Interviewer: The site is a mostly helical surface where greasy side chains sit among charged ones, so a binder has to cover the former without stranding the latter. It belongs to a PRD domain-containing protein from Erysipelotrichaceae, and the binder is a nanobody, numbered sequentially rather than by an antibody scheme.

The target sequence is: MLKERMDILQQASVISQEVSDYVKQVIDLLEPSFSEKESGMEMFTTHLAMATQRIINQDEVEQLDEAIWNDVLKSPCYDLAEQTFITIEEMAPCKFPEGEKRFLMMHLCNLHQ

The starting nanobody is: QVQLQQSGGGLVQAGGSLRLSCAASGRNFRIILMGWFRQAPGKEREFVGGINKGNGIITYADSVRGRFTISRDDAKATVYLQMNSLKPEDTAVYYCATLVMRYGGGILDDILIWGQGTQVTVSS

What kind of evidence is there?

Designer: Every structure and every shift in binding is a computed prediction, with no measurement to confirm it. Each mutant is compared with the parent sequence, meaning the best design up to that point.

Interviewer: The first mutant combines Leu33Asp in CDR1 with Leu108Phe in CDR3. Leu33 rests against the target's Ala12 and Val14, and Leu108 against its Val61 and Phe103. What happens?

Designer: It comes out far behind in the prediction, with no reliable binding geometry. A carboxylate beside nonpolar residues could be costly, as could a bulkier ring, but the two replacements cannot be separated here.

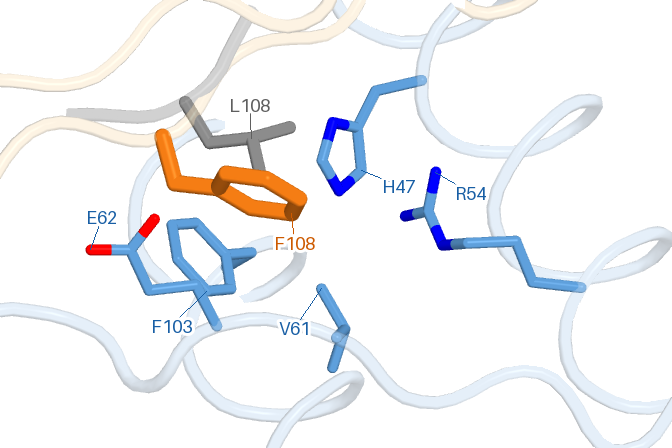
Leu108Phe near the target's His47, Val61 and Phe103, with the old side chain gray, the new one orange and target residues blue. Each close-up shows one of several predicted models, with close polar atoms joined by dashes; the text counts only contacts that most of the models share.

Interviewer: What about Asp110Tyr in CDR3? The aspartate lies against the target's Thr46, His47 and Met50, hydrogen-bonds to His47 and forms a salt bridge with Arg54.

Designer: This scores far above the parent sequence and takes its place. Tyrosine touches the same Thr46, His47 and Met50 and now hydrogen-bonds to Arg54. Elsewhere, the binder's Asn52 reaches the target's Val14, while its Leu99 leaves Met50. The ring probably covers this partly nonpolar patch better than a carboxylate does, while still offering the arginine a polar partner.

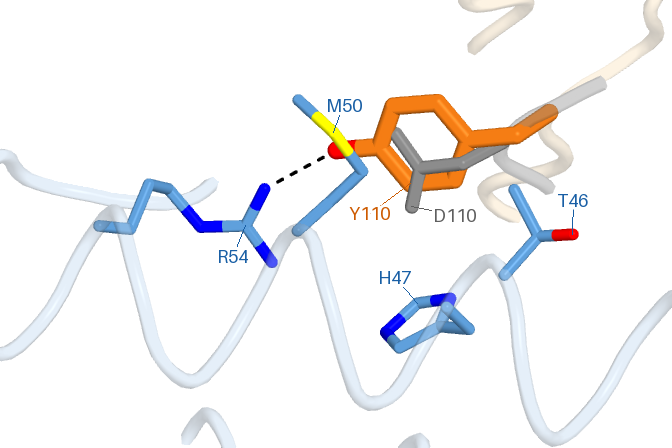
Asp110Tyr with the target's Thr46, His47, Met50 and Arg54.

Interviewer: Next door, Asp109 only grazes the target's Met43. How does Asp109Ala fare?

Designer: It comes out level, so Asp109 stays. Alanine makes the same glancing contact, suggesting that the charge contributes little here.

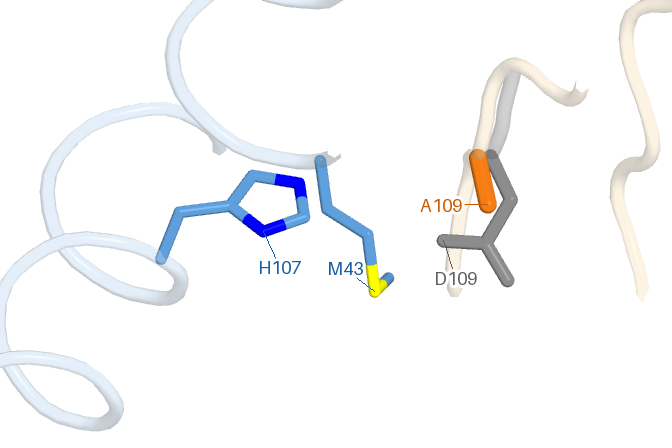
Asp109Ala with the target's Met43 and His107.

Interviewer: Take Leu99Lys with Tyr103Lys, both in CDR3. In the parent sequence, Leu99 touches the target's Leu9, while Tyr103 lies against its Glu62 and hydrogen-bonds to the backbone of Gln63.

Designer: The pair scores far below the parent sequence, and the model finds no convincing way to dock it. Burying a lysine near Leu9 may be the trouble, or losing the tyrosine's contacts, or both.

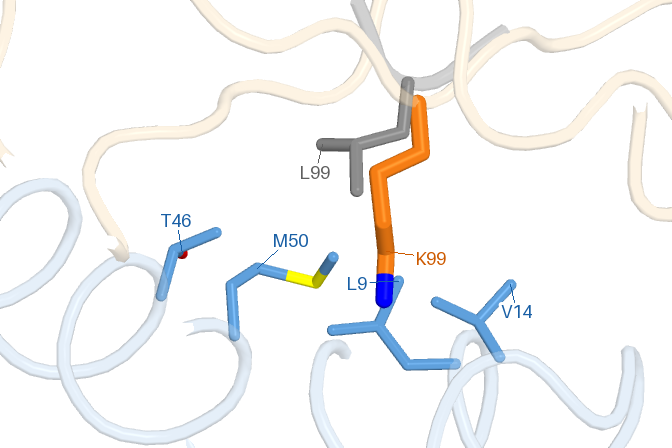
Leu99Lys, with the mutant laid onto the earlier design's pose, near the target's Leu9, Val14, Thr46 and Met50.

Interviewer: And Leu33Arg alone, where the leucine meets the target's Ala12 and Val14?

Designer: That falls far behind in the prediction. Arginine keeps those contacts and adds a hydrogen bond to the Ala12 backbone, and the binder's Leu99 regains Met50. However, its Asn52 and Thr59 lose their hydrogen bonds to the target's Ser13, and Asn52 leaves Val14. A large charged group seems to suit this nonpolar spot poorly and to unsettle its neighbours.

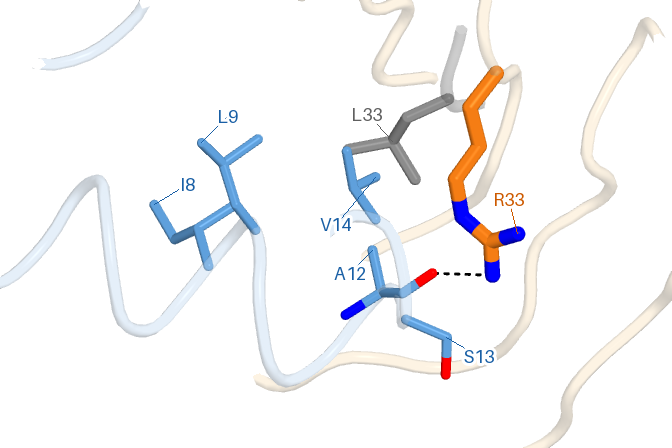
Leu33Arg with the target's Ala12, Ser13 and Val14.

Interviewer: Tyr110 covers the target's Thr46, His47 and Met50 and bonds to Arg54. What does Tyr110Ala do?

Designer: It scores far below the parent sequence, and no trustworthy complex emerges. A methyl group presumably cannot replace either the ring's surface or the hydroxyl's reach.

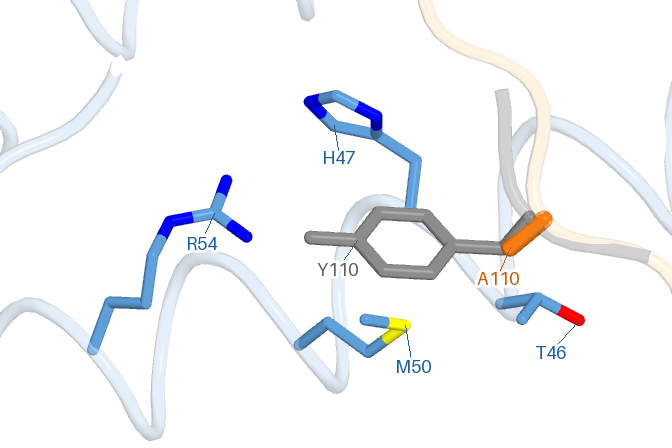
Tyr110Ala with the target's Thr46, His47, Met50 and Arg54.

Interviewer: In CDR2, Thr59 hydrogen-bonds to the target's Ser13. What about Thr59Phe?

Designer: The prediction is essentially a tie, and threonine remains. The ring settles against the target's Ile8, Gln11 and Ala12, but the binder's Phe47 loses Gln11 and Ala12. The binder's Asn52 shifts its backbone partner from Ser13 to Ala12, and its Ile32 picks up Val14 and Met50. The gains and losses appear to cancel.

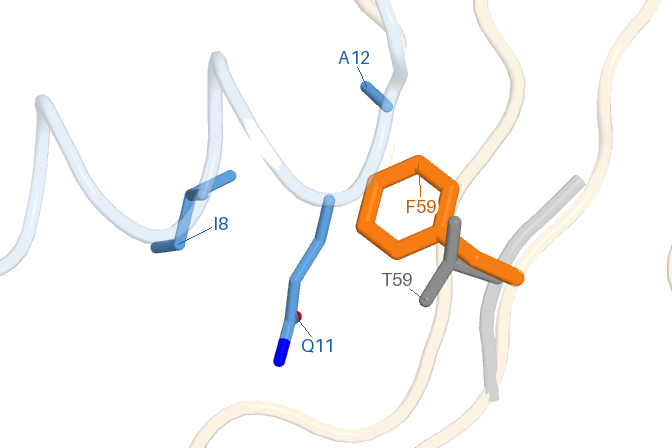
Thr59Phe, with the old binder laid onto the new pose, beside the target's Ile8, Gln11 and Ala12.

Interviewer: Leu99Ile changes the branching of the side chain that touches the target's Leu9. Does it matter?

Designer: Hardly: it scores level and is not kept. Isoleucine still meets Leu9, with some reshuffling of contacts nearby. Either aliphatic shape seems to serve.

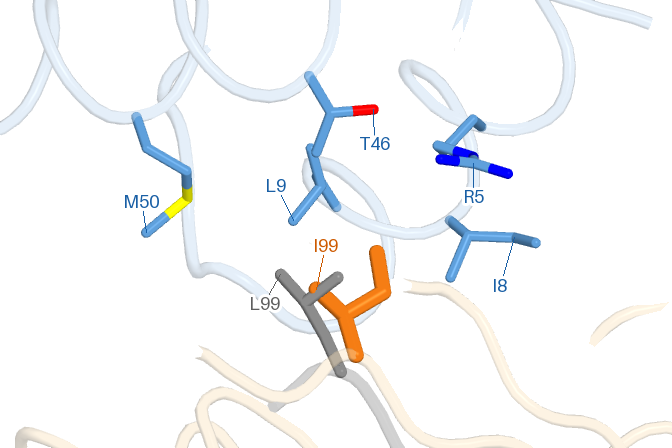
Leu99Ile with the target's Leu9, Thr46 and Met50.

Interviewer: Leu108 now sits against the target's His47 and Phe103. How does Leu108His compare?

Designer: It comes out about even, leaving the parent sequence unchanged. Histidine keeps both partners, although the binder's Tyr103 loses its hold on the target's Glu62 and Gln63. Position 108 apparently tolerates some polarity, and those Tyr103 contacts may be dispensable.

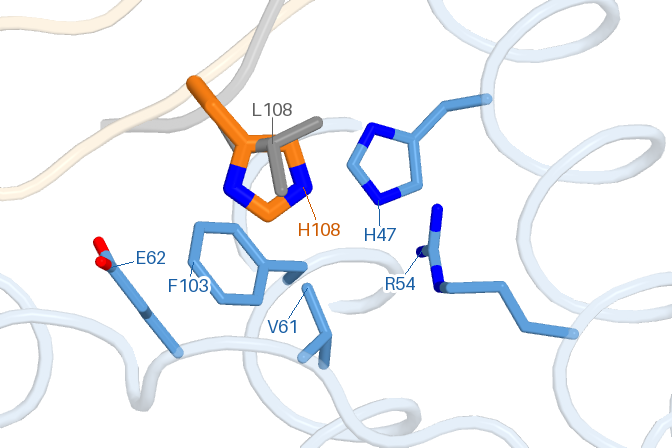
Leu108His with the target's His47, Val61 and Phe103.

Interviewer: Gly105, also in CDR3, only brushes the target's Asp65 and Ile68. What comes of Gly105His?

Designer: No real change in the prediction, so glycine stays. Histidine engages them no more closely, probably because it sits at the margin of the interface.

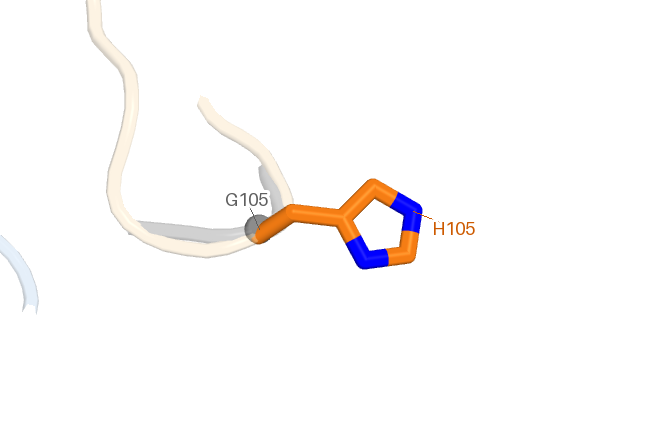
Gly105His, with no target residue close enough to be drawn.

Interviewer: Consider Leu33Met, again replacing the leucine against the target's Ala12 and Val14.

Designer: This one comes out ahead in the prediction and becomes the parent sequence. Methionine touches the same residues, and the binder's Asn52 loses Val14, so the contacts do not explain the gain. A flexible, uncharged chain may simply fit more comfortably.

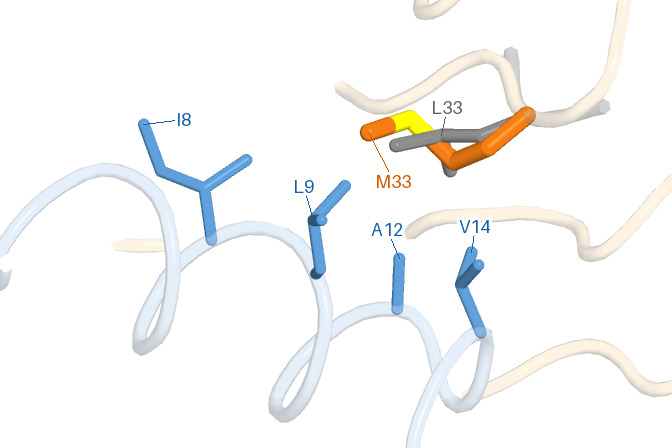
Leu33Met with the target's Ile8, Leu9, Ala12 and Val14.

Interviewer: Leu112 in CDR3 leans on the target's Arg5. What does Leu112Phe give?

Designer: A score on a par with the parent sequence, which keeps its leucine. The ring reaches Ile8 as well as Arg5, but that extra contact brings no clear predicted benefit.

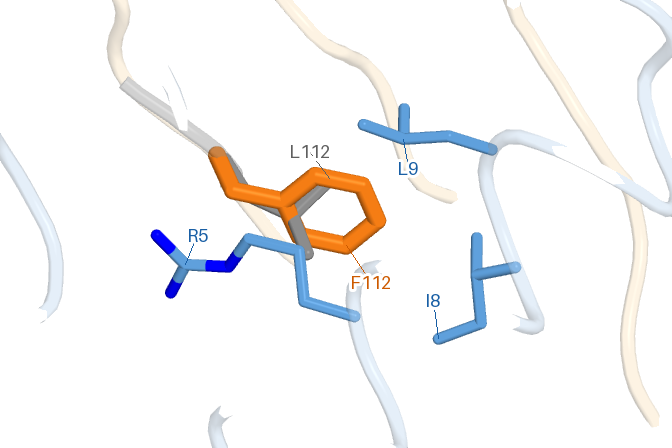
Leu112Phe with the target's Arg5, Ile8 and Leu9.

Interviewer: Tyr110Ser retains a hydroxyl where tyrosine spans the target's Thr46, His47 and Met50 and bonds to Arg54. How does it do?

Designer: It lands far behind in the prediction. Serine only skims Thr46 and Met50, and the Arg54 bond is gone, though the binder's Leu112 gains Ile8. A hydroxyl seems of little use without the ring to fill the space and carry it to the arginine.

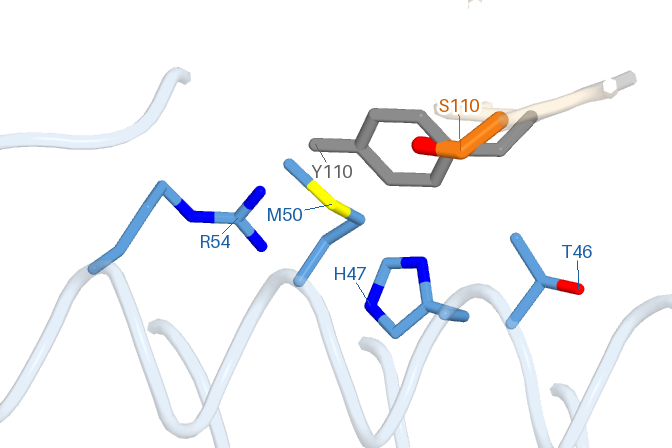
Tyr110Ser with the target's Thr46, His47, Met50 and Arg54.

Interviewer: Now Leu108Gly together with Tyr110Val. The leucine touches the target's His47 and Phe103, and the tyrosine has those same contacts from Thr46 to Arg54.

Designer: The mutant scores far below the parent sequence. Glycine scarcely reaches its partners and valine holds only Thr46, while the binder's Ile32 picks up Met50. Losing tyrosine could be enough, judging by alanine and serine there, so the glycine's share is unknown.

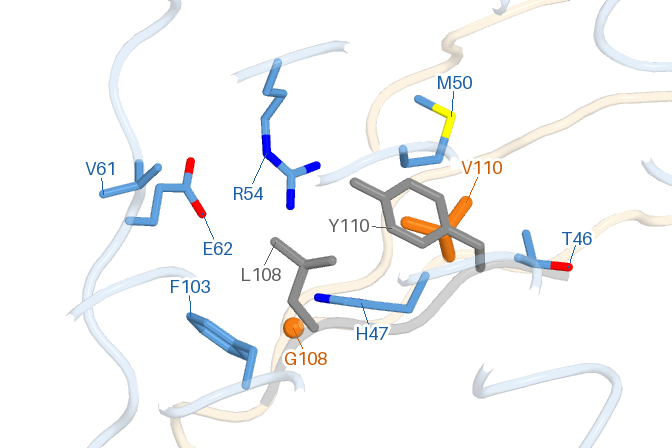
Tyr110Val and Leu108Gly with the target's Thr46, His47, Met50, Arg54 and Phe103.

Interviewer: What about Leu108Met alone, at that contact with the target's His47 and Phe103?

Designer: It comes out neither ahead nor behind, and leucine stays. Methionine keeps Phe103 but drops His47, while the binder's Asp109 and Leu112 gain the target's Met43 and Ile8, respectively. As with histidine, a side chain of similar bulk seems adequate.

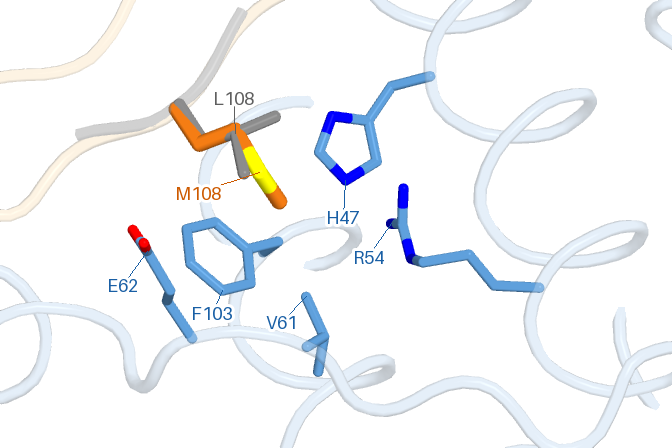
Leu108Met with the target's His47, Val61 and Phe103.

Interviewer: Another mutant pairs Gly104Ser with Leu112Phe. Gly104 in CDR3 makes no lasting contact with the target, and Leu112 rests on its Arg5.

Designer: Together they score above the parent sequence, and both are carried forward. Phe112 meets Arg5 and Ile8, Ser104 still has no consistent partner, and the binder's Met33 loses Ala12. Since Leu112Phe alone was level, the gain seems to need the serine, alone or in combination. It might restrain the loop, but the contacts do not show why it would help.

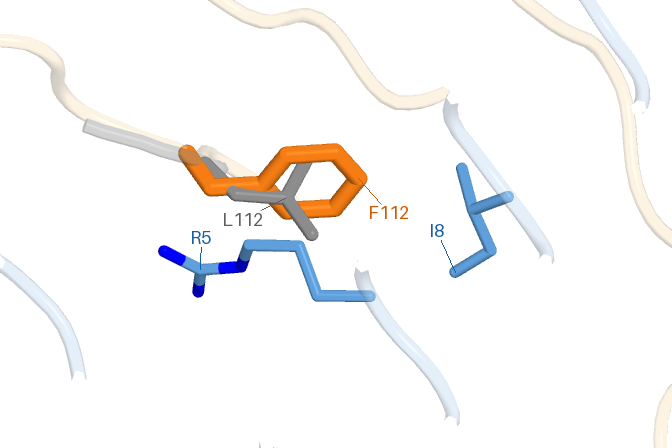
Leu112Phe with the target's Arg5 and Ile8.

Interviewer: Phe112Asp puts a negative charge where the ring lies against the target's Arg5 and Ile8. What is the result?

Designer: It comes out far behind in the prediction. Aspartate forms a salt bridge with Arg5, but gives up Ile8 and sits near the target's similarly charged Glu42. The binder's Leu99 also loses Leu9 and Met50, and its Thr59 trades Ser13 for the Gln11 backbone. Repulsion and lost nonpolar contact probably outweigh the ion pair.

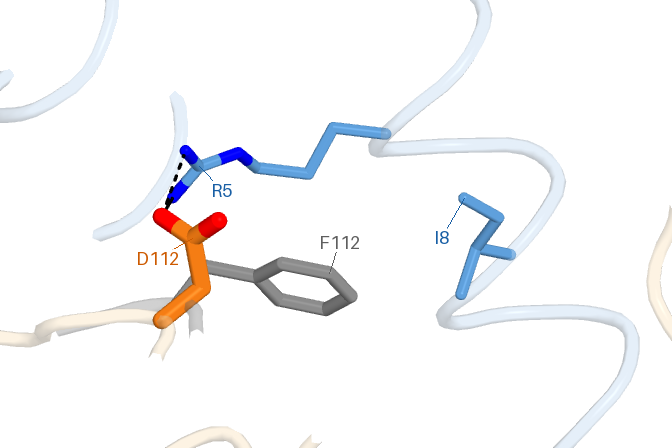
Phe112Asp with the target's Arg5 and Ile8.

Interviewer: Which design is best overall?

Designer: The one carrying Leu33Met, Gly104Ser, Asp110Tyr and Leu112Phe. It scores far above the starting nanobody, and its interface is modelled with confidence.

Its sequence is: QVQLQQSGGGLVQAGGSLRLSCAASGRNFRIIMMGWFRQAPGKEREFVGGINKGNGIITYADSVRGRFTISRDDAKATVYLQMNSLKPEDTAVYYCATLVMRYSGGILDYIFIWGQGTQVTVSS

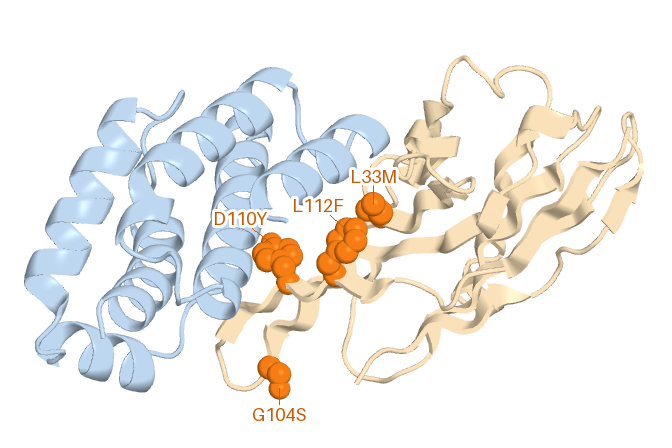
The whole final complex, with the target pale blue, the binder pale orange and side chains that differ from the start as orange spheres.

Interviewer: So what does this target want from a binder?

Designer: Above all, the predictions favor tyrosine at binder position 110, covering the target's Thr46, His47 and Met50 while hydrogen-bonding to Arg54. They also favor uncharged, nonpolar side chains along the target's stretch from Arg5 to Val14: methionine at 33, leucine or isoleucine at 99, and phenylalanine or leucine at 112, with the phenylalanine kept alongside Ser104. The binder's framework residues Phe37, Phe47 and Trp114 cover that stretch too, though they are never varied. Position 108 accepts leucine, methionine or histidine against the target's Phe103, while 105 and 109 look permissive.

The things to avoid are small side chains at 110 and charges such as arginine at 33 or aspartate at 112. In these models, a new hydrogen bond or salt bridge does not make up for putting a charge into a nonpolar contact.